# Fitting a nanobody to a DUF1878 family protein

How does a binder cover oily side chains while also satisfying the charges beside them? That is the problem posed by our target, a DUF1878 family protein from Bacillus, possibly a single domain of it. Its site spans helices and loops, mixing aromatic and aliphatic groups with both acids and bases.

Target sequence: MEELYMENKALLDEIEQLKQQVAHLTFKQNLLFTNGSVERLVFDYDLTQIQFTQIMDLMDEYRKMIGEGKQVSHHEFEMQINAIVPDHGYHFAEAITYAFWENKRWEEVFNELYRGMEKYKYVKREI

Starting nanobody (VHH), 113 residues: DVQLQASGGGSVQAGGSLRLSCVASQNILSIREMGWYRQVPGSQRERVALIDDDSIDYAGSVEGRFTISRDNAKNSIYLQMNNLKPEDSAVYYCRALKNTFYWGQGTQVTVSS

Predicted starting complex, target first:
């Protein structure tokens, strides 16, 4: 009886692990249907669905703060992104924010945090 | 998970019209963006039209001929396609962005000359 219970628990744990792997693979597969810059970054940096959601939620928080006239700092923003995706360095925050801007998402966040930088002086958005 | 059901495809002659529908399984107010993509064999899915609370965005090749709309009460988006051309022939997919990207199954649109 206890041996059968332990075998069932081990099987249930394996089933749950496989479900998580399938969910992650499904998430990655759905990124590949288009050649969008956001999708490419999320795929190439191997973000989880949870990390991607947390980044989008952070973008919403910054949109709200900017709309309320609060001062925002790219340094603090980059630290918050690094807390979500610690393996990817501080340049990822700028890269994903730019990719969102290219796709007409959270434009005010990029404009407030990064648009004034020299490297964006001549950048134009394709339609 | 968001499930998307696309419908309304079919065959028409050039100059004709079709209306595509996409029904979401969840409250559309919780979805950040919805839209239509299309695919011909051997290519990636390309943007046709996107809609969110703030804006509508069209690919240049369909602007002025296609209209995307939303019905929050029916959890649906629509694509009205007018003045159809043979190059509009494709499988059309509905996509939603919520916590990730979700795709519907395609609906075939065929425009004969």
């Amino acid at each position: 009886m206890e041996e059968l219970y332990m075998e069932n628990k081990a099987l249930l744990d394996e089933i749950e692990q496989l479900k998580q792997q399938v969910a992650h693979l499904t998430f990655k597969q759905n990124l590949l249907f288009t050649n969008g810059s956001v999708e490419r970054l999320v795929f190439d940096y191997d973000l989880t669905q949870i990390q991607f959601t947390q980044i989008m939620d952070l973008m919403d928080e910054y949109r709200k703060m900017i709309g309320e006239g609060k001062q925002v700092s790219h340094h603090e923003f980059e630290m918050q992104i690094n807390a979500i995706v610690p393996d990817h360095g501080y340049h990822f925050a700028e890269a994903i924010t730019y990719a969102f801007w290219e796709n007409k998402r959270w434009e005010e966040v990029f404009n407030e945090l990064y648009r004034g930088m020299e490297k964006y002086k001549y950048v134009k958005r394709e339609i | 998970d968001v499930q998307l059901q696309a419908s309304g495809g079919g065959s028409v002659q050039a100059g004709g019209s079709l209306r595509l529908s996409c029904v979401a399984s969840q409250n559309i107010l919780s979805i950040r963006e919805m839209g239509w993509y299309r695919q011909v064999p051997g290519s990636q899915r390309e943007r046709v039209a996107l809609i969110d609370d703030d804006s509508i965005d069209y690919a240049g090749s369909v602007e002025g001929r296609f209209t995307i709309s939303r019905d929050n009460a029916k959890n649906s988006i629509y694509l009205q396609m007018n003045n159809l051309k043979p190059e509009d022939s494709a499988v059309y997919y509905c996509r939603a962005l919520k916590n990730t990207f979700y795709w519907g199954q395609g609906t075939q649109v065929t425009v004969s000359s």

Numbering runs sequentially along each chain and follows no antibody scheme. Every structure and outcome here is computed, and none has been confirmed by experiment. Each design is compared with the parent, the best design so far, and all mutations are in the binder.

## R32→Y

Q: True or false: R32→Y strengthens predicted binding to the target.

A: False; predicted binding gets much weaker. In the parent, this CDR1 arginine lies against target M56 and forms salt bridges with target D57 and D60. Tyrosine offers a ring but no positive charge for those acids, which may be why no reliable complex emerges.

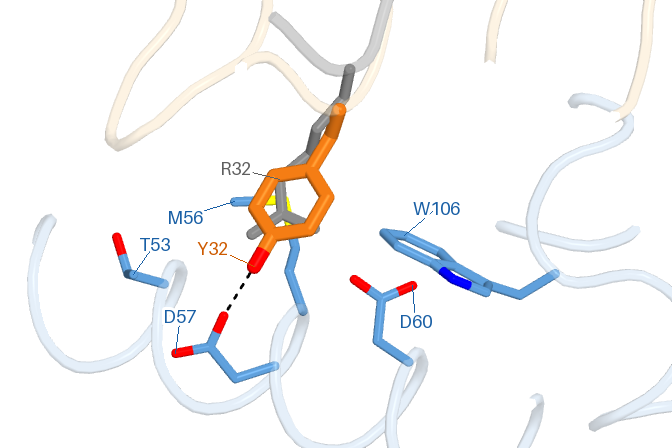
R32→Y near target M56, D57 and D60, with the old side chain gray, the new one orange and target residues blue. Here and below, any dashes link polar atoms that lie close in one sampled model; a bond that most other predictions lack is treated as absent in the text.

## R32→K and N99→E

Q: What's the binding verdict on R32→K with N99→E?

A: Strongly unfavorable in the prediction, with no dependable placement. Lysine keeps the charge facing target D57 and D60 but lacks arginine's broad hydrogen-bonding tip. In CDR3, glutamate adds a charge where N99 touches target T53 and makes a backbone hydrogen bond to it. Either mutation could be responsible.

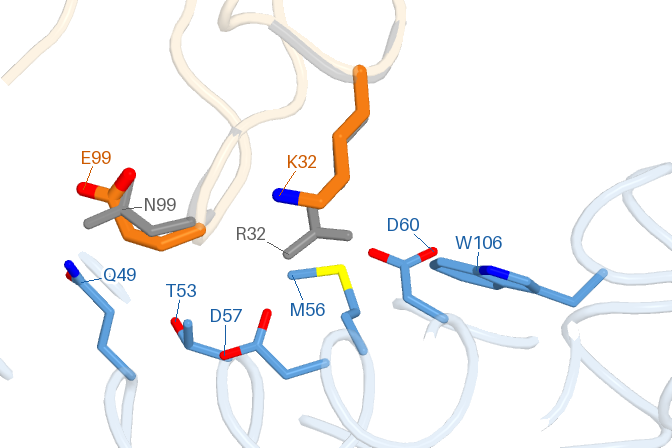
R32→K and N99→E beside target Q49, T53, D57 and D60.

## T100→E

Q: True or false: the T100→E design would outperform the parent.

A: True, it is predicted to bind better. Like threonine, this CDR3 glutamate rests against target F27 and Q49, and it forms no salt bridge. Its neighbor N99 now touches Q49 and gains a backbone hydrogen bond there, so the benefit may come from a better-seated loop. This design becomes the parent.

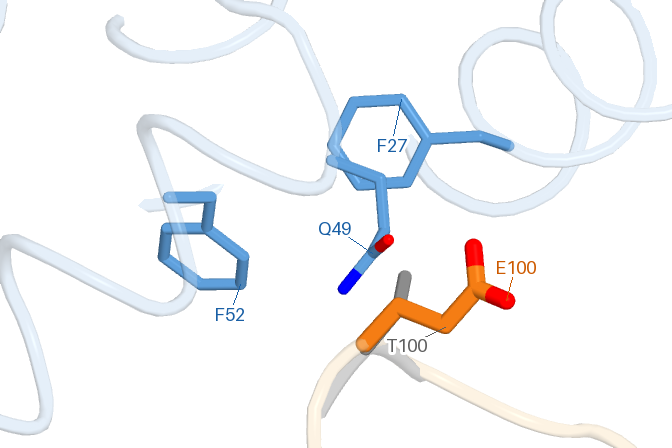
T100→E with target F27, Q49 and F52.

## L97→F and N99→V

Q: Imagine a binder differing from the parent only by L97→F and N99→V. How would its affinity compare?

A: Its predicted affinity is far lower. In the parent's CDR3, L97 nestles against target F52, M56 and R105, while N99 meets Q49 and T53. Phenylalanine might crowd the first spot, and branched valine might disturb the loop. With the docking uncertain, we cannot separate these possibilities.

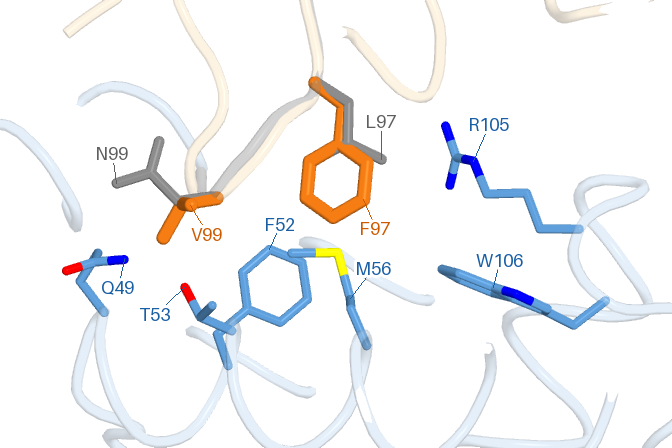
L97→F and N99→V among target Q49, F52, T53 and M56.

## N99→G

Q: Is N99→G better, worse or the same for binding?

A: Much worse, by prediction, with no settled binding mode. Glycine could in principle keep the backbone hydrogen bonds to target Q49 and T53. But it removes the side chain and loosens the backbone, suggesting that asparagine helps hold the loop in its binding shape.

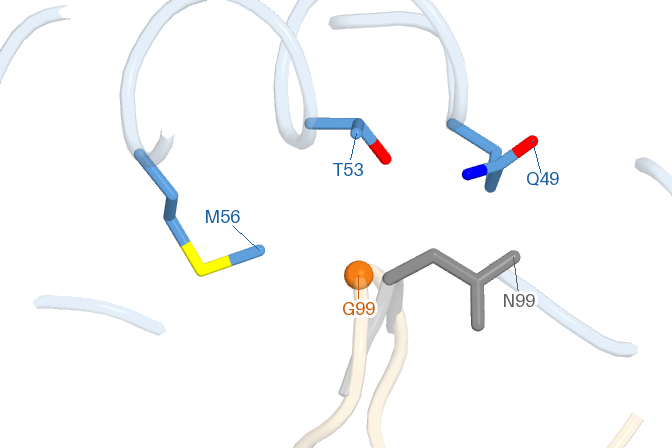
N99→G near target Q49, T53 and M56.

## E33→D

Q: Any binding penalty from E33→D?

A: None; the prediction shows a bonus. This CDR1 acid keeps its salt bridge to target R105 with a shorter side chain, which may have less freedom to lose on binding. Yet binder R47 also comes near R105, a like-charge encounter, so the contacts do not fully explain the gain. D33 joins E100 in the parent.

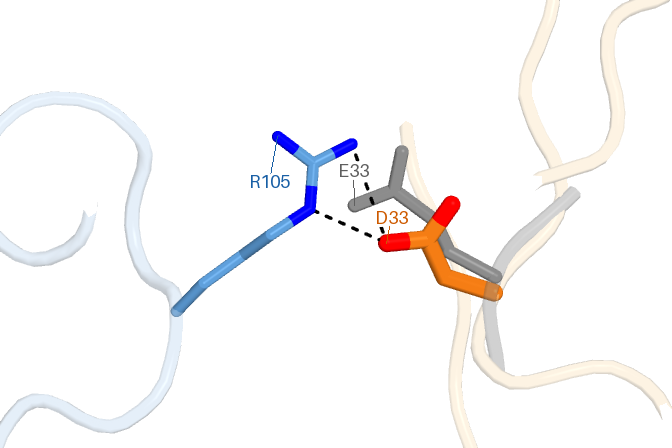
E33→D facing target R105.

## F101→Q

Q: True or false: F101→Q strengthens binding.

A: False; predicted binding falls sharply, and the model cannot place the binder reliably. F101 in CDR3 sits against target L31, E39 and F52, with a backbone hydrogen bond to N30. Polar, flexible glutamine is probably a poor substitute for a flat ring on this largely oily patch.

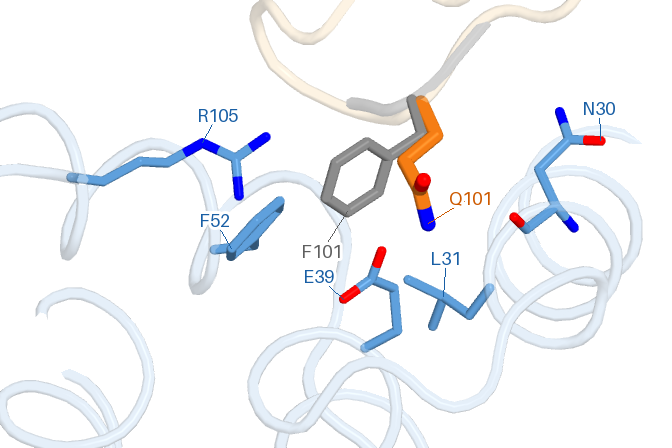
F101→Q amid target N30, L31, E39 and F52.

## R95→Y

Q: What's the verdict on R95→Y?

A: Unfavorable: much weaker predicted binding, with no trustworthy complex. R95 in CDR3 forms a salt bridge with target E39, though it also lies near positive target R105. Tyrosine removes both the attraction and the repulsion, and the result suggests that the attraction matters more.

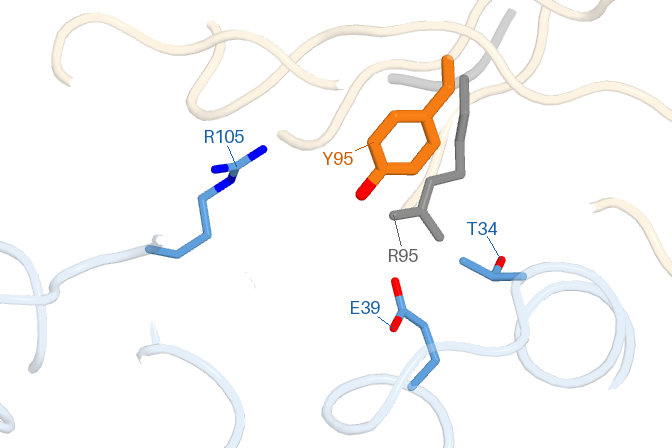
R95→Y with target T34, E39 and R105.

## D33→F and E100→N

Q: True or false: a design with D33→F and E100→N would outperform the parent.

A: False, it is expected to underperform badly, and its orientation is unresolved. Phenylalanine cannot reproduce D33's salt bridge to target R105, while asparagine shortens the side chain lying along target F27 and Q49. The missing charge pair is a plausible cause, but neither mutation is tested alone.

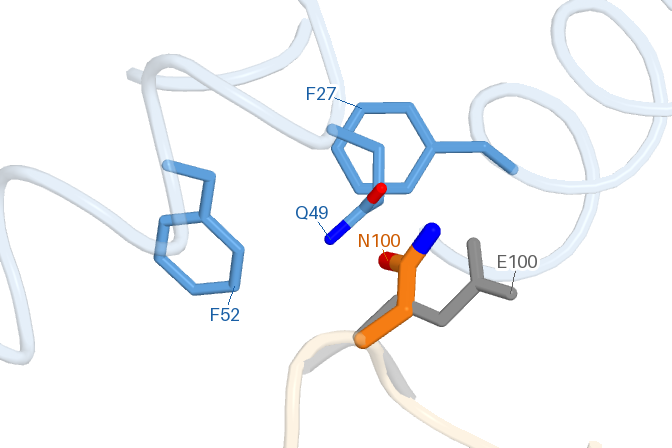
E100→N beside target F27, Q49 and F52.

## L97→G

Q: Suppose only L97→G is changed. How would affinity compare?

A: Predicted affinity is much lower, and no convincing complex forms. Glycine strips away the leucine side chain that covers target F52 and M56 and reaches R105. That probably leaves a hydrophobic gap and a floppier CDR3.

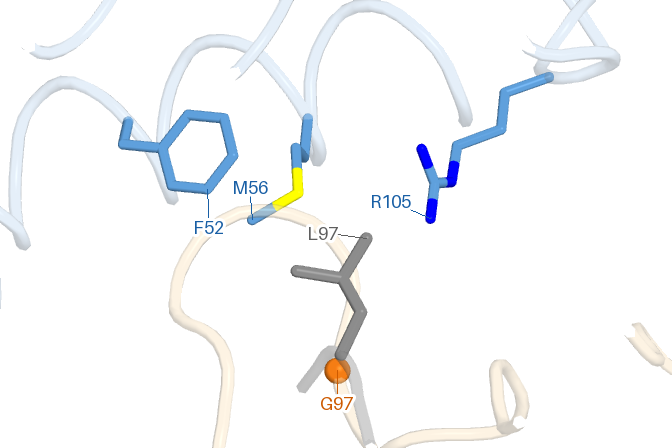
L97→G near target F52, M56 and R105.

## F101→W

Q: Is F101→W better, worse or the same?

A: Far worse in the model, which finds no secure fit. Tryptophan is aromatic too, but its larger ring system may not suit the space among target L31, E39 and F52. Taken with glutamine, it suggests that shape matters here as well as hydrophobicity.

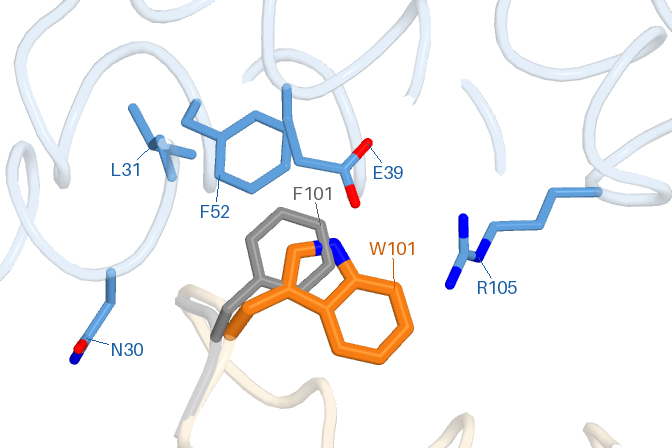
F101→W among target L31, E39 and F52.

## D33→S and D57→M

Q: Any binding penalty from D33→S with D57→M?

A: Yes, a large predicted penalty, with the docking left in doubt. Binder D33 pairs with target R105, and binder D57, in CDR2, pairs with target K104. Neutral serine and methionine leave this basic loop without either acid, a likely cost that we cannot divide between them.

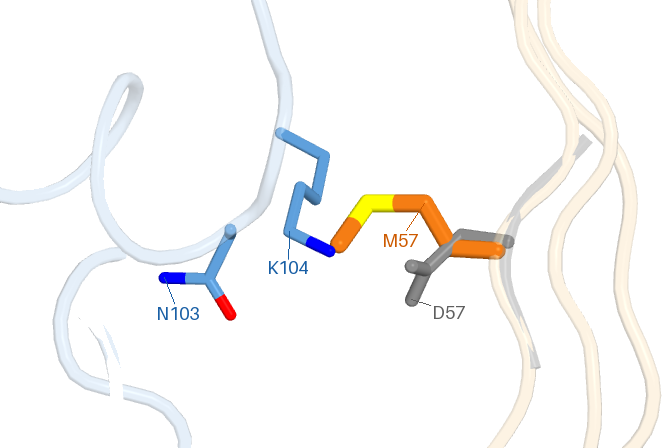
Binder D57→M beside target N103 and K104.

## D57→I and E100→M

Q: True or false: D57→I with E100→M strengthens binding.

A: False; computed binding is far weaker, and no arrangement is credible. Isoleucine cannot form binder D57's salt bridge to target K104. Methionine might seem suited to target F27, but it also replaces a polar group beside Q49. Any effect of its own is hidden in the pair.

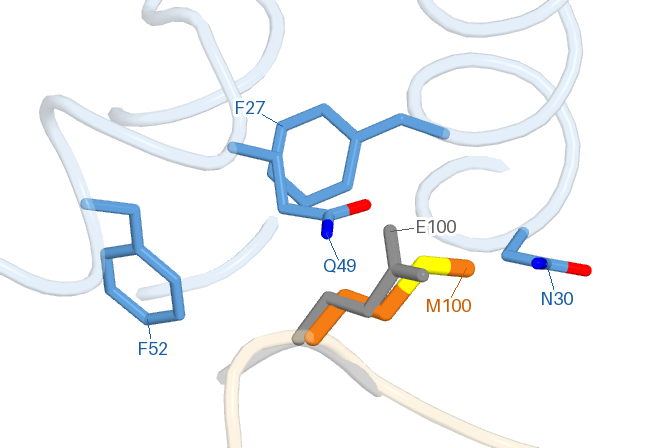
E100→M with target F27, N30, Q49 and F52.

## L97→K and N99→G

Q: What's the verdict on L97→K with N99→G?

A: Very unfavorable, the model says, and the binder's position is uncertain. Lysine would bring a positive charge to oily target F52 and M56, close to R105. However, N99→G alone already causes a large predicted loss, so we learn little about lysine itself.

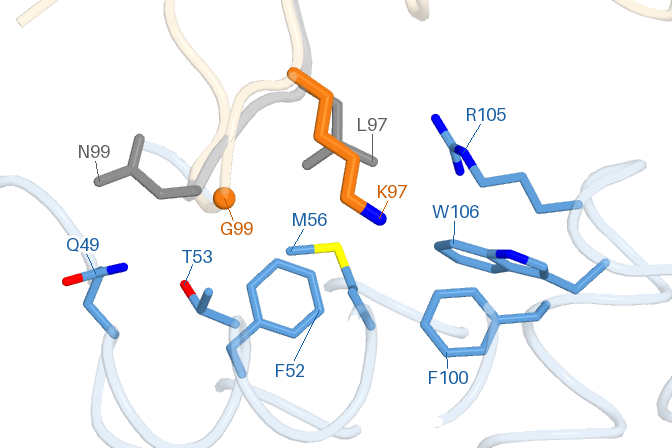
L97→K and N99→G near target Q49, F52, M56 and R105.

## R32→N

Q: True or false: the R32→N design would outperform the parent.

A: False, it is predicted to fall far behind, without a well-defined complex. Asparagine can hydrogen-bond, but it is short and neutral. It probably lacks both the reach to lie along target M56 and the charge to satisfy target D57 and D60.

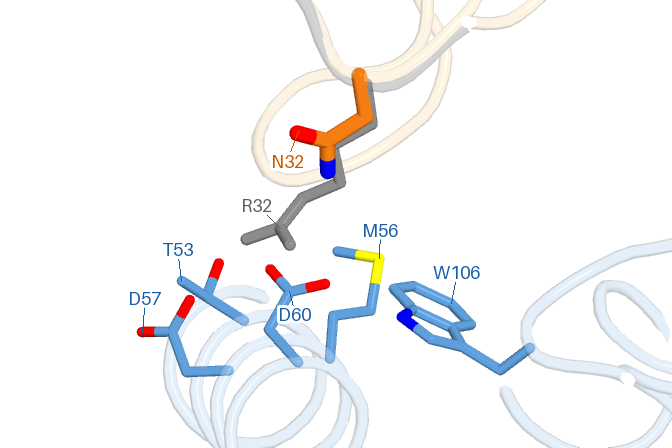
R32→N facing target M56, D57 and D60.

## D57→V and N99→T

Q: Picture the parent with D57→V and N99→T. How would affinity compare?

A: Modelled affinity is far lower. Valine still touches target K104 but loses the salt bridge. Threonine only grazes target Q49 and T53, without the backbone hydrogen bonds. Binder L97 also loses touch with target F52 and R105, and E100 with F27.

New contacts do appear: binder R45 makes a main-chain hydrogen bond with target N35, L50 touches target R105, and D52 forms a salt bridge with R105. These apparently cannot make up for the loosened CDR3 and the missing K104 pairing.

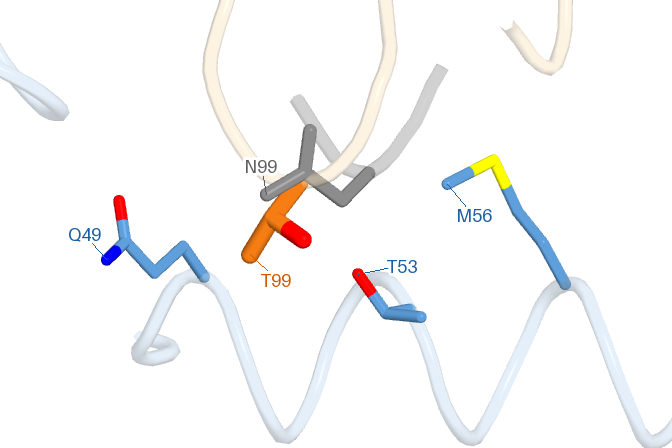
N99→T beside target Q49, T53 and M56.

## D52→A and I56→T

Q: Is D52→A with I56→T better, worse or the same?

A: Better, according to the prediction. Neither CDR2 position touches the target consistently, before or after. Elsewhere, framework R45 gains a backbone hydrogen bond to target T34, while binder Y37 and W103 lose contact with T34, and L97 with target R105. The effect seems indirect, and the contacts do not explain it. Both mutations pass into the parent.

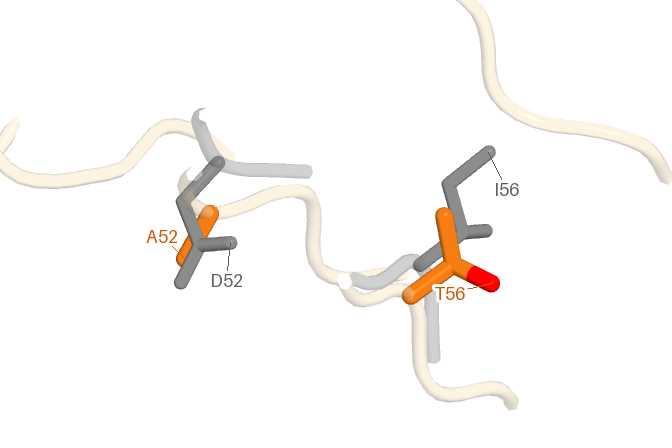
D52→A and I56→T, with no target residue close enough to be drawn.

## R95→H and F101→S

Q: Any binding penalty from R95→H with F101→S?

A: Yes, a predicted penalty. Histidine gives up the salt bridge to target E39 and merely brushes R105. Serine keeps the backbone hydrogen bond to target N30, but trades the ring's contacts with L31, E39 and F52 for contact and a hydrogen bond with T34.

The surroundings shift too. Binder L97 leaves target F52 for R105, and N99 adds a hydrogen bond to Q49. Binder R45 exchanges its backbone hydrogen bonds with target F33 and T34 for a different bond to the F33 backbone. The new polar contacts seem insufficient, though it is unclear why this pair costs less than R95→Y or F101→Q alone.

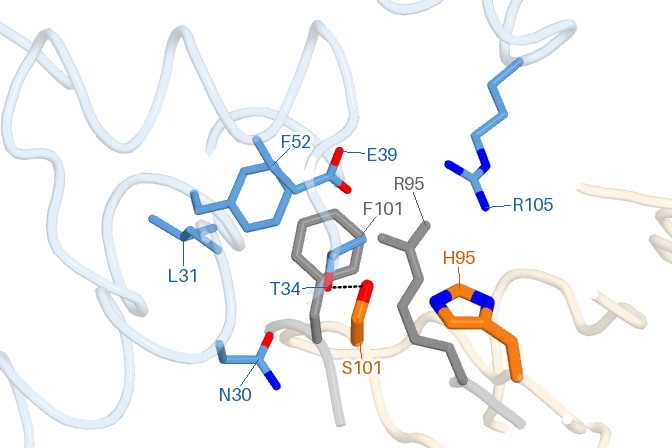
R95→H and F101→S among target L31, T34, E39 and F52.

## R32→Y in the current parent

Q: True or false: R32→Y strengthens binding in this background.

A: False; predicted binding again drops steeply, with no reliable placement. R32 now touches target W106 as well as M56, while still pairing with target D57 and D60. Even with an aromatic neighbor available, tyrosine apparently cannot replace that charge.

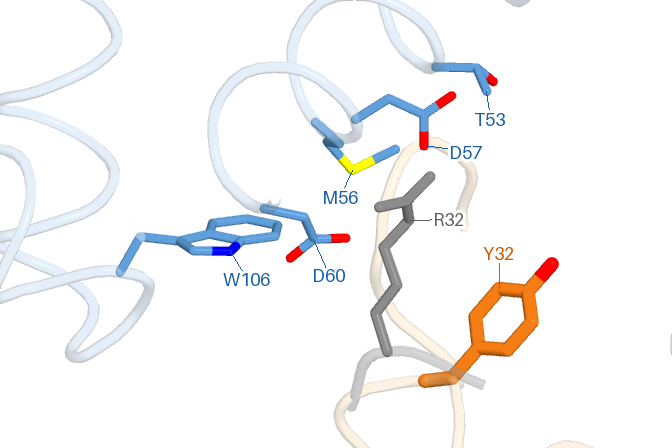
R32→Y near target M56, D57, D60 and W106.

## What this target asks of a binder

The best design combines E33→D, D52→A, I56→T and T100→E. It is predicted to bind far better than the start, with a confidently modelled interface.

Final sequence: DVQLQASGGGSVQAGGSLRLSCVASQNILSIRDMGWYRQVPGSQRERVALIADDSTDYAGSVEGRFTISRDNAKNSIYLQMNNLKPEDSAVYYCRALKNEFYWGQGTQVTVSS

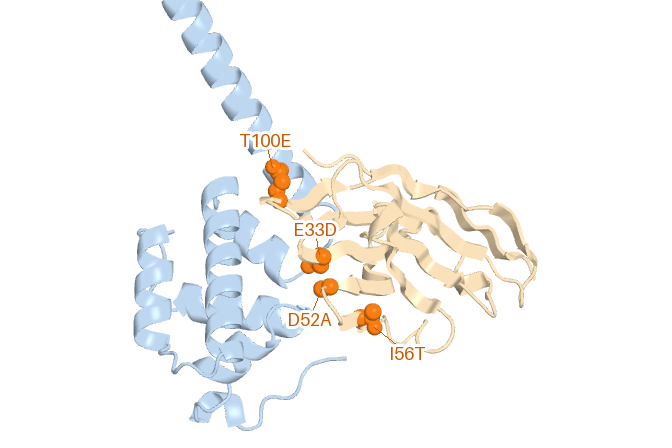
The final complex, with the target pale blue, the binder pale orange and side chains that differ from the start as orange spheres.

The predictions favor matching each charged patch with its opposite. Binder R32 serves target D57 and D60, and R95 serves target E39. The target's basic loop takes acids: D33 for R105, where aspartate does better than glutamate, and binder D57 for K104, although that acid is only ever replaced alongside another mutation.

In CDR3, they favor a medium-sized aliphatic L97 over target F52 and M56, and the ring of F101 against L31, E39 and F52. Asparagine at 99 supports backbone bonding to target Q49 and T53, and glutamate is preferred to threonine at 100, beside F27 and Q49. Away from the contact surface, A52 and T56 are favored as a pair.

The framework also contributes in the model, though it is never mutated. Binder R45 and W103 engage target N30, F33 and T34 between them, Q44 touches N35, and R47 bonds to the backbone of N103. From CDR2, L50 leans on target R105.

What the predictions discourage is neutralizing the salt-bridging residues, putting glycine at 97 or 99, or making 101 polar or bulkier. The gains come from modest changes that leave those charge pairs and hydrophobic anchors in place.